Student: The target is peptide methionine sulfoxide reductase MsrA from Geobacter metallireducens: MDETPELEKATFGAGCFWHVEAEFRRVSGVVATHAGYMGGWKDHPTYEEVCSKETGHAEVVEVVYDPARVSYDELLRIFWTIHDPTQLNRQGPDIGTNYRSVIFFHTPEQEQAARLSMEKEGGSGRYSRPIVTEIASASAFWWAEEYHQQYLEKRGGGSCNW

The starting design is an 89-residue minibinder: GLEEEKMRILNRLIEDAKDHIVVIKEYMADPPADDFHSLEAYKFAFRNWVKRSKREARRLKKKFPDVDLTEYNRLMKEFEALLAELEAR

A model of the two together, with the target as the first chain:
């Protein structure tokens, strides 16, 4: 008998959440994505407040996935491929702690997987500088404004390279 | 207090402008070969940041009319000149 799948969450920051969301939405086994904010002190932050860099929040994408169709390890692999994880508190032209490379883990298993994945990625020879990705326990996820949800998809096709 | 708030916001604006000057200079001198952002993405992000930064500075001046924006204004003029050079490419 085929029951409703048990879905899991993964939460990543890798710069501007517009393209990060678009990348994860292309993955078979990802059932939903949400653009939002996590890791700071301010409840109910607005986009403008997060851009001030004073809330402590990162821009993140919450990835809801079916673990029978895609693994957390595969989501981690994708995470490393879509940004430069050696840029401290920035991603390309997007400068500030709100654009930091970060993995927010939801379980001890995710923490272990994230830390092993980062060690393996750092030893890959791919990077000329150390990986600076933060690995932290997930906290409250604050939805970004509706305007931000599926931003690139709504604008005709989800270009991932701005 | 109010003086602490004024100076905190001012210092953040100044440091943010210094950071942007560093990044645009590095990019113009040596664009990354495997950059995840196109030249147009850099131009777009920098233009938007200038607008946001100036809006924040105007709000700061409105709330604290005695704030000294001299250094901030100097840095923003420098950044805008660099951005104009980048946009000419």
């Amino acid at each position: 008998m085929d029951e409703t799948p048990e879905l899991e969450k993964a939460t990543f920051g890798a710069g501007c959440f517009w393209h990060v969301e678009a990348e994860f939405r292309r993955v078979s086994g990802v059932v939903a994505t949400h653009a939002g904010y996590m890791g700071g002190w301010k409840d109910h932050p607005t986009y403008e407040e997060v851009c001030s860099k004073e809330t402590g929040h990162a821009e993140v994408v919450e990835v809801v996935y079916d673990p029978a169709r895609v693994s957390y390890d595969e989501l981690l692999r994708i995470f490393w491929t879509i940004h430069d994880p050696t840029q401290l508190n920035r991603q390309g032209p997007d400068i500030g702690t709100n654009y930091r490379s970060v993995i927010f883990f939801h379980t001890p298993e995710q923490e272990q997987a994230a830390r092993l994945s980062m060690e393996k990625e750092g030893g890959s020879g791919r990077y000329s500088r150390p990986i600076v990705t933060e690995i932290a326990s997930a906290s409250a996820f604050w939805w970004a404004e509706e305007y931000h949800q599926q931003y690139l998809e709504k604008r005709g096709g989800g270009s991932c390279n701005w | 207090g109010l003086e602490e708030e004024k100076m905190r916001i001012l210092n953040r604006l100044i440091e943010d402008a210094k950071d942007h000057i560093v990044v645009i200079k590095e990019y113009m001198a040596d664009p990354p070969a495997d950059d995840f952002h196109s030249l147009e993405a850099y131009k777009f992000a920098f233009r938007n940041w200038v607008k946001r930064s100036k809006r924040e500075a105007r709000r700061l001046k409105k709330k604290f009319p005695d704030v000294d924006l001299t250094e901030y204004n100097r840095l923003m003029k420098e950044f805008e000149a660099l951005l104009a050079e980048l946009e000419a490419r």

Where do they meet?

Tutor: Binder helix 1 pairs charges with target K53 and E54 and rests against target R90 and I95. The following loop reaches target T81 to D84, Q91, P93 and W162. Helix 2 covers target G92 and P93 and forms salt bridges with target E48. All structures and outcomes here are computed predictions, with no binding measurements behind them.

Student: Consider R12K+F46Y in the binder. R12 salt-bridges target E54 and hydrogen-bonds to the target S52 backbone, while F46 touches target P93. Does this raise, lower, or preserve predicted binding?

Tutor: Lowers it slightly, so the start remains the running best. K12 keeps the salt bridge without the backbone bond, and Y46 still touches target P93. Either substitution could carry the small cost.

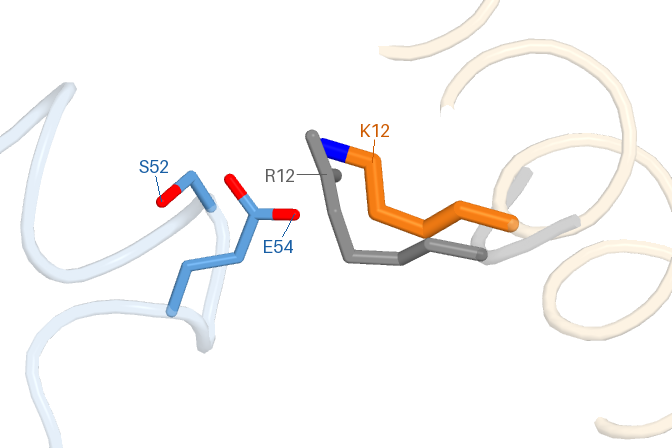
R12K beside target S52 and E54, with the old side chain gray, the new one orange and target residues blue. Only one of the repeated predictions is pictured each time, with dashes for its possible hydrogen bonds; the text follows the consensus of the predictions, so the two can differ.

Student: Binder H37 lies against target Q91 and P93, and binder A41 against target W162. Does the H37G+A41D variant enhance predicted binding?

Tutor: No, it reduces it. D41 still meets target W162 and adds target N161, but G37 only grazes W162. Losing the histidine ring may leave the loop less supported.

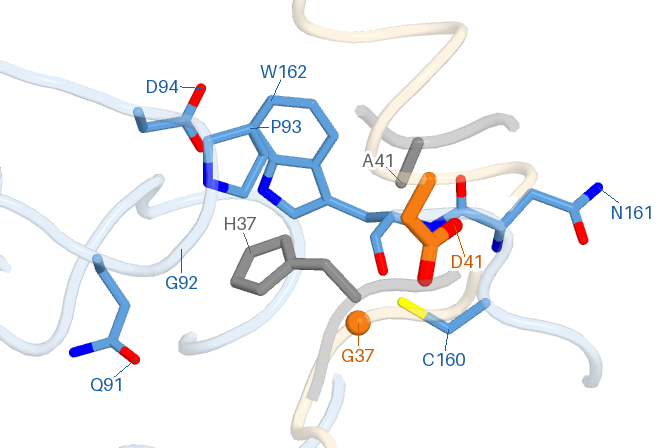
H37G+A41D with target Q91 to D94 and C160 to W162.

Student: Binder H20 touches target I95, and binder F36 spans target T81 to D84. Is modelled binding preserved, improved, or reduced following H20I+F36L?

Tutor: Greatly reduced. I20 retains its partner, while L36 reaches only target H83 and D84. Leucine may be too small for a patch the aromatic ring covers, though H20I could contribute.

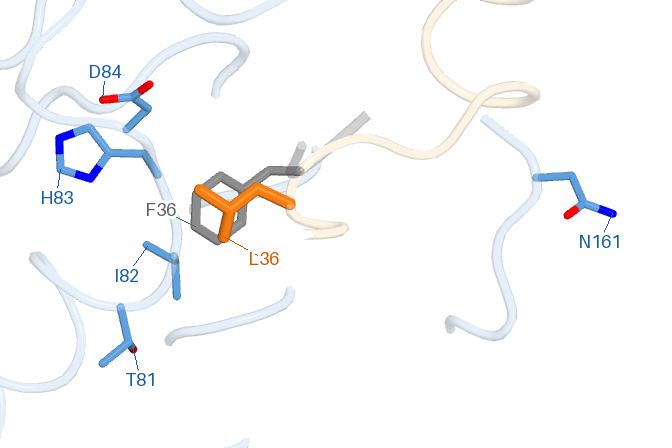
F36L with target T81 to D84 and N161.

Student: In helix 2, F44 has no stable partner and R59 pairs with target E48. Does F44I+R59K compromise predicted binding relative to the running best?

Tutor: No, it roughly matches it, and ties are not carried forward. I44 touches target S159, and K59 loses the salt bridge, which suggests that pairing is dispensable.

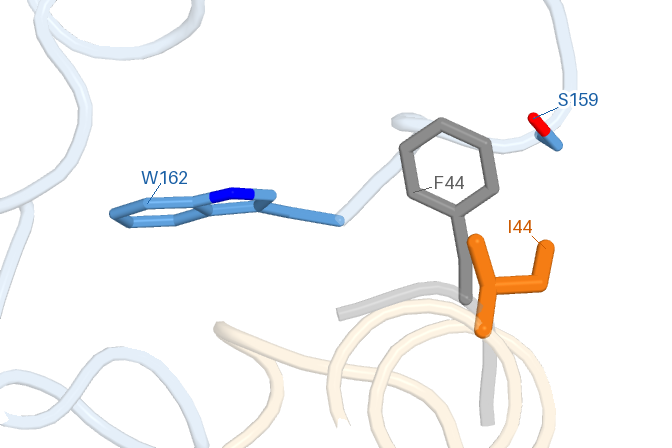
F44I near target S159 and W162.

Student: Consider F36T+H37K+S38R. These loop residues contact target T81 to D84, Q91 and P93, and the W162 backbone, respectively. Does predicted binding rise, fall, or hold?

Tutor: It falls. T36 and R38 make no lasting contact, and K37 turns to target N161. The loop seems to lose its seating, though no single substitution can be blamed.

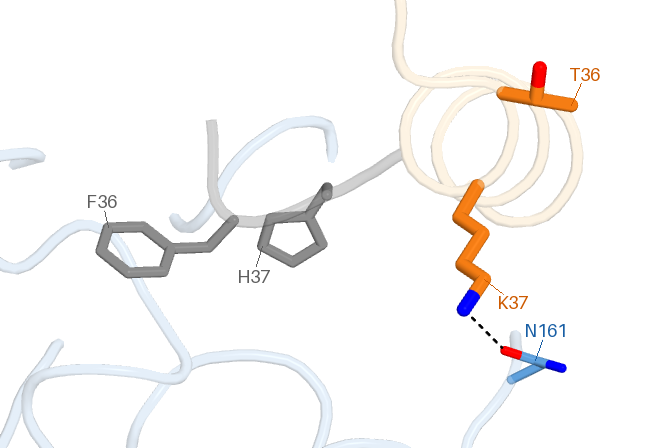
F36T+H37K near target N161, with the old binder superimposed on the new pose.

Student: Binder R12 holds target S52 and E54, and binder V23 rests on target R90 and I95. Does R12N+V23Q enhance modelled binding?

Tutor: No, it reduces it sharply. N12 keeps the backbone bond but loses the salt bridge, while Q23 keeps both partners and hydrogen-bonds to target R90. The lost charge or the cost of partly burying a polar amide may be responsible.

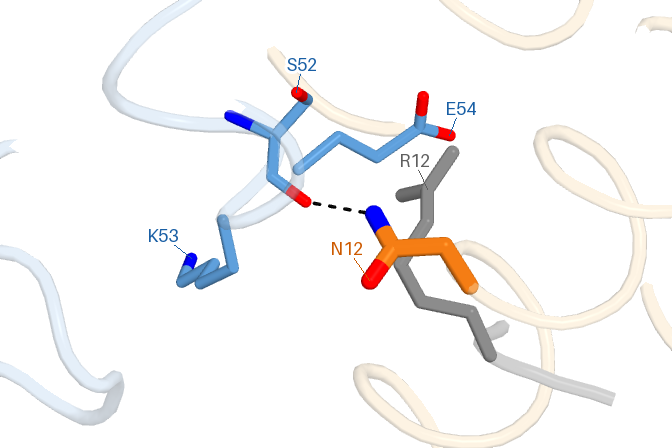
R12N beside target S52, K53 and E54.

Student: M28 in binder helix 1 and A84 in helix 3 have no regular target contact. Is predicted binding preserved, improved, or reduced following M28L+A84E?

Tutor: Improved, and this becomes the running best. Neither new residue engages the target, so contacts don't explain it. An effect on the binder's own fold is possible.

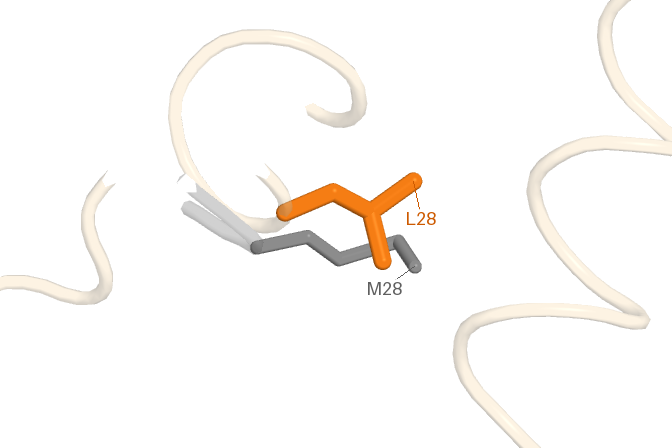
M28L, with no target residue close enough to draw.

Student: Binder S38 now just brushes target N161 and W162, and binder Y42 covers target G92 and P93. Does S38N+Y42V compromise predicted binding?

Tutor: No, it about matches the running best. N38 hydrogen-bonds to the target W162 backbone, and V42 keeps only target P93. Binder Y27 also reaches that proline, perhaps compensating for the missing ring.

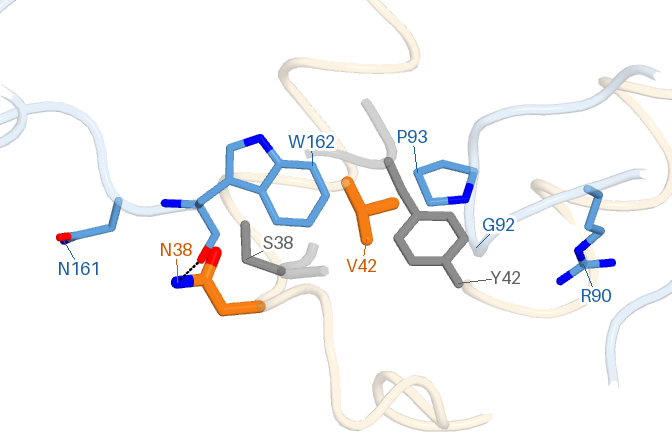
S38N+Y42V with target R90, G92, P93, N161 and W162.

Student: Consider L28M+L60H, at two binder positions without target partners. Does it raise, lower, or preserve computed binding?

Tutor: Probably lowers it. Neither residue gains a partner, while binder A41 and F44 lose target W162 and binder D34 approaches the like-charged target D84. Any cost looks indirect and could come from either substitution.

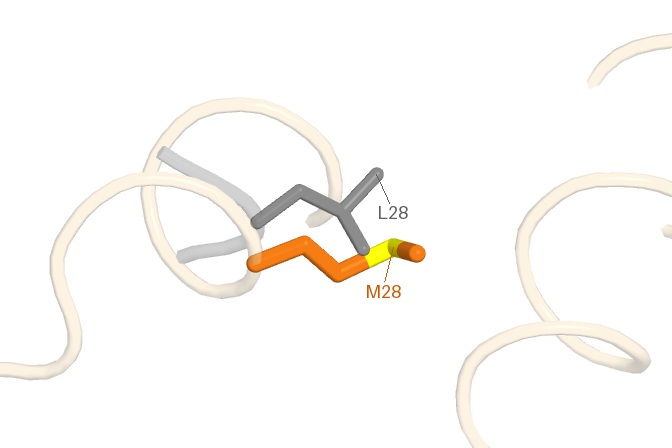
L28M, with no target residue within drawing distance.

Student: Binder D35 in the loop and K62 in helix 2 also lack partners. Does the D35K+K62R variant enhance predicted binding?

Tutor: Yes, slightly, making it the running best. Neither new side chain settles on the target. Less negative charge in a loop near target D84 might help, but no contact establishes that.

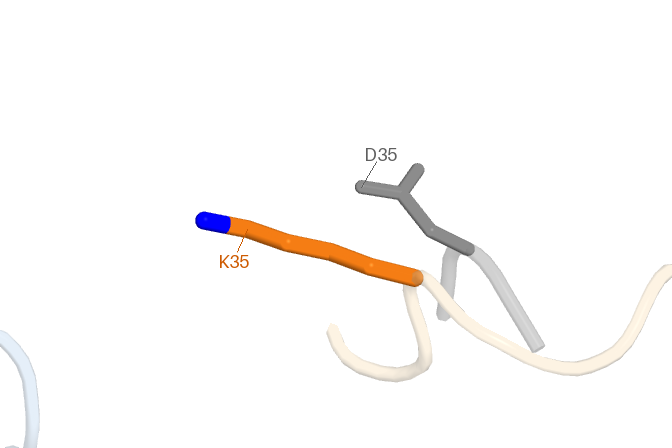
D35K, with no target residue near enough to show.

Student: Binder R12 contacts target S52 and E54, whereas binder D30 and E84 have no stable contacts there. Is modelled binding preserved, improved, or reduced following R12Y+D30N+E84A?

Tutor: Preserved. Y12 keeps the bond to target S52 and trades the salt bridge for packing and a hydrogen bond with target K53, apparently a fair exchange. The running best keeps its R12, D30 and E84.

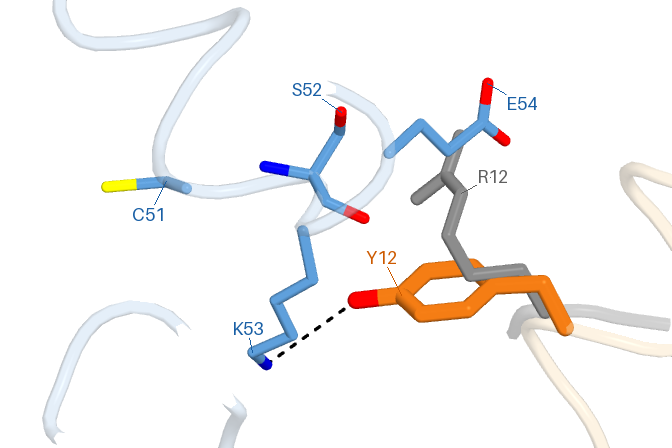
R12Y beside target C51 to E54.

Student: Neither V22 nor D30 of the binder engages the target. Does V22A+D30N compromise predicted binding?

Tutor: No, it comes out about level. Both positions stay unengaged. Target W162 loses binder A41 but gains backbone bonds with binder F36 and H37, changes that may cancel.

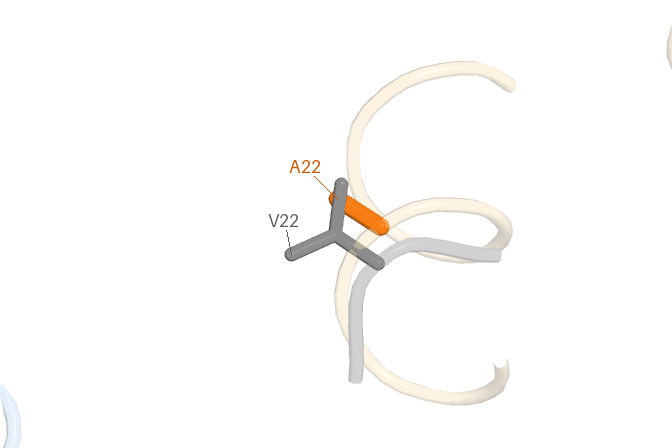
V22A, with no target residue close enough to appear.

Student: Consider R8N+Y42F. Binder R8 pairs with target E54, and binder Y42 lies over target G92 and P93. Does predicted binding rise, fall, or hold?

Tutor: It falls. N8 loses the salt bridge, while F42 keeps both partners. That points toward the lost charge, although the tyrosine hydroxyl disappears too.

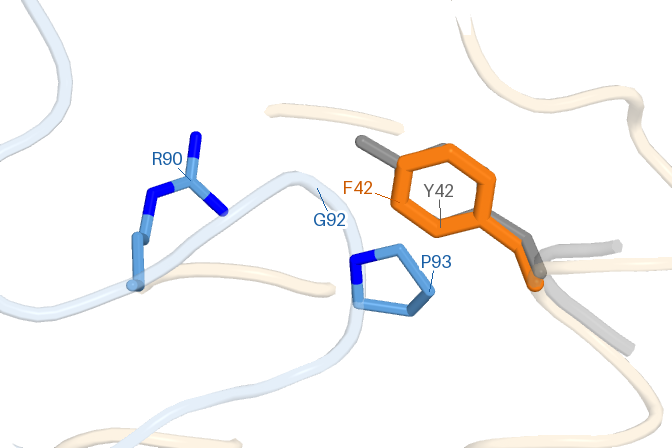
Y42F with target R90, G92 and P93.

Student: Binder A29 has no partner, and binder A41 sits against target W162. Does A29E+A41S enhance computed binding?

Tutor: No, it reduces it. S41 leaves the tryptophan and only skims target P93, and a salt bridge between binder E26 and target R90 disappears. Other variants lose the tryptophan contact harmlessly, so that alone is an unlikely explanation.

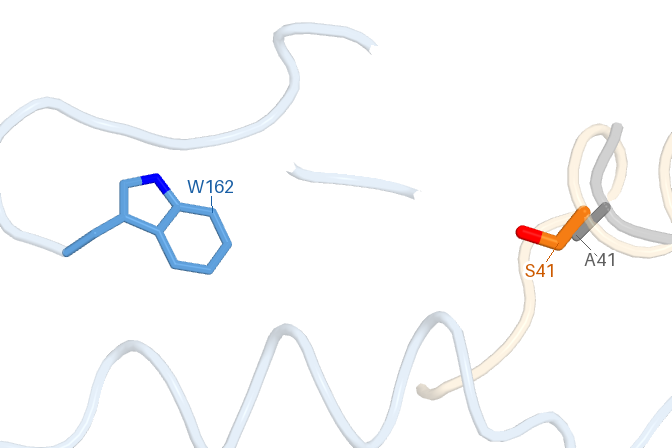
A41S near target W162.

Student: Binder H20 touches target I95, binder E26 pairs with target R90, and binder F36 covers target I82 to D84. Is predicted binding preserved, improved, or reduced following H20M+E26D+F36T?

Tutor: Severely reduced. The binder's placement is too uncertain to read contacts from. Disturbing several anchors together plausibly leaves too little to orient it.

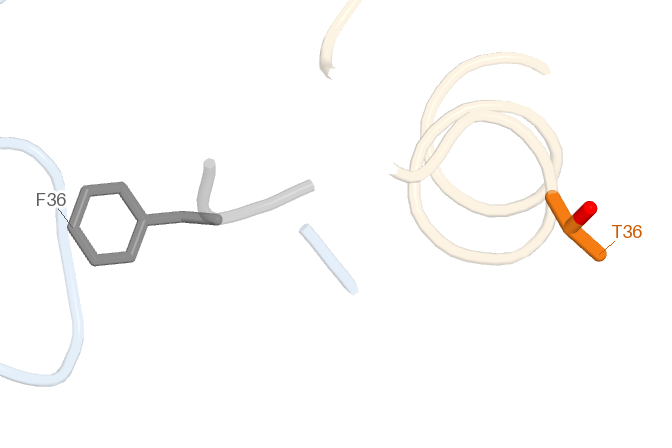
F36T, with the old binder overlaid on the new pose and no target residue close enough to draw.

Student: Binder S38 hydrogen-bonds to the target W162 backbone, and binder R59 pairs with target E48. Does S38D+R59K compromise modelled binding?

Tutor: No, it roughly matches the running best. D38 bonds to target W162 backbone to backbone, which needs no particular side chain. K59 hardly reaches target E48, again with no evident cost.

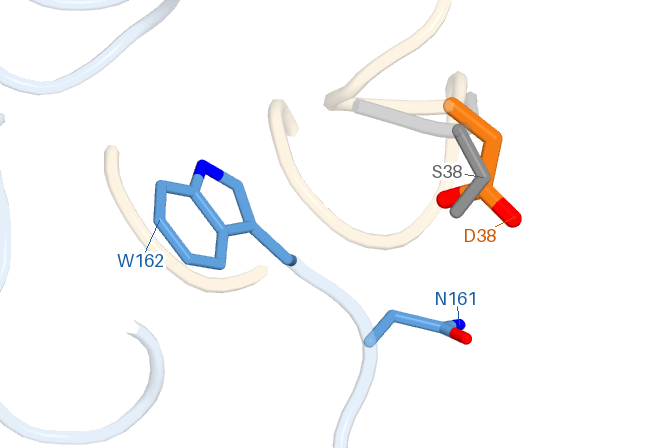
S38D beside target N161 and W162.

Student: Consider F36N+H37L, replacing the rings that meet target I82 to D84 and target Q91 and P93. Does it raise, lower, or preserve predicted binding?

Tutor: Lowers it greatly. N36 holds only target H83, adding a hydrogen bond to its backbone, and L37 touches target P93 and W162. A small polar group seems a poor replacement for broad aromatic packing, though H37L may share the blame.

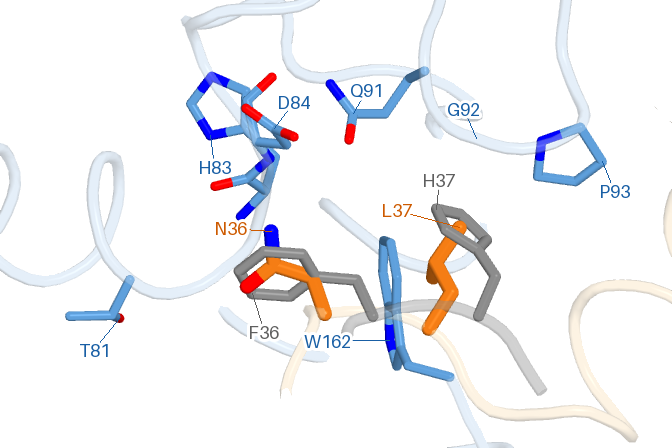
F36N+H37L with target T81, H83, D84, Q91 to P93 and W162.

Student: Binder A41 touches target W162, and binder R59 salt-bridges target E48. Does the A41D+R59K variant enhance predicted binding?

Tutor: No, it is essentially unaltered. D41 keeps the tryptophan contact, and K59 lets go of its partner. Aspartate is tolerated here, suggesting that H37G drives the loss in H37G+A41D, although the backgrounds differ.

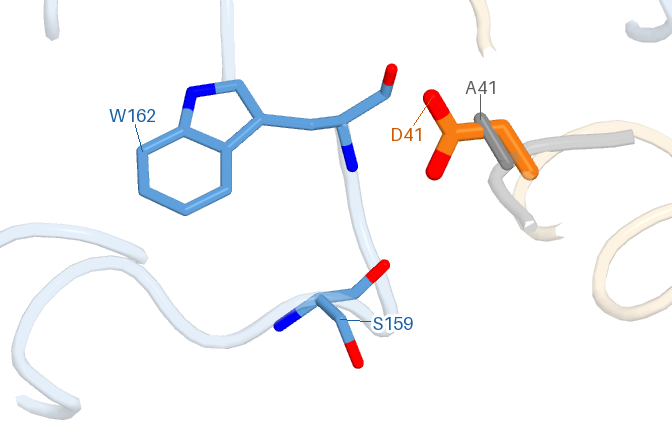
A41D near target S159 and W162.

Student: Binder loop residues D30, P32 and A33 make no lasting target contact. Is modelled binding preserved, improved, or reduced following D30N+P32E+A33G?

Tutor: Improved, giving a new running best. The new residues stay off the target and binder R12 loses target S52, so contacts don't account for it. Earlier variants containing D30N only tie, hinting that removing proline or adding glycine lets the loop settle more favorably.

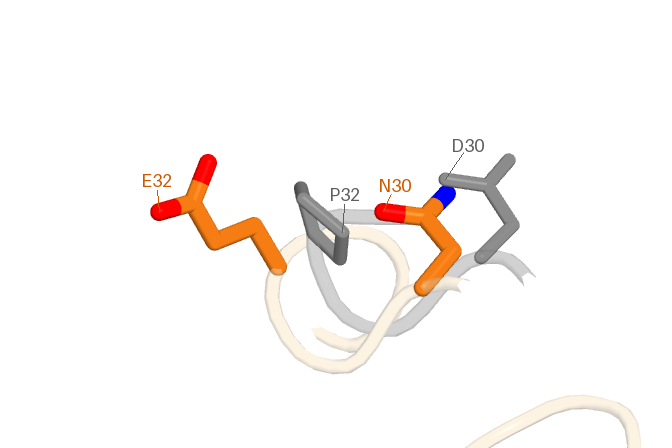
D30N+P32E, with no target residue near enough to draw.

Student: Which design is best overall?

Tutor: The one carrying M28L+D30N+P32E+A33G+D35K+K62R+A84E: GLEEEKMRILNRLIEDAKDHIVVIKEYLANPEGDKFHSLEAYKFAFRNWVKRSKREARRLKRKFPDVDLTEYNRLMKEFEALLEELEAR

Its predicted binding is far better than the start's, and its interface is modelled with confidence.

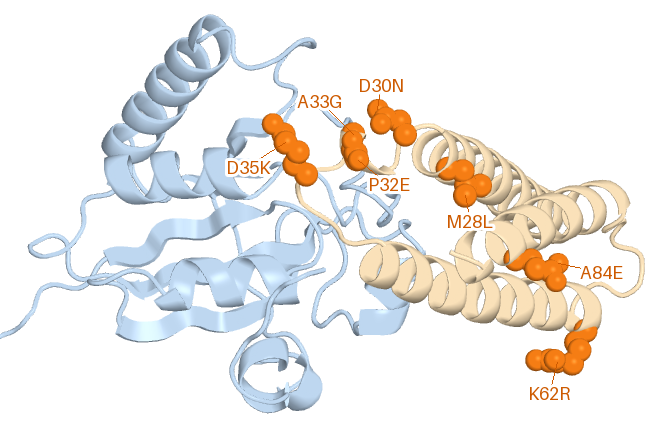
The final complex, with the target pale blue, the binder pale orange and side chains that differ from the start as orange spheres.

Student: What does this target want from a binder?

Tutor: The predictions favor an aromatic F36 against target I82 to D84, and H37 against target Q91 and P93. Every variant replacing either fares worse, although each includes other substitutions. On helix 1, they favor keeping positive R8 and R12 by target E54, acidic D16 and E26 by target K53 and R90, and H20 and nonpolar V23 over target I95. Tyrosine appears workable at binder position 12.

On helix 2, Y42, A45 and F46 give target P93 a largely nonpolar surface, while A41 and F44 meet target W162. Binder positions 38, 44 and 59 tolerate some change, and the salt bridges to target E48 are absent from the best design.

The predictions argue against shrinking the loop's rings or stripping several anchors at once. All the gains come from positions without stable target contacts, so they favor keeping the anchors and varying the helices and loop that present them.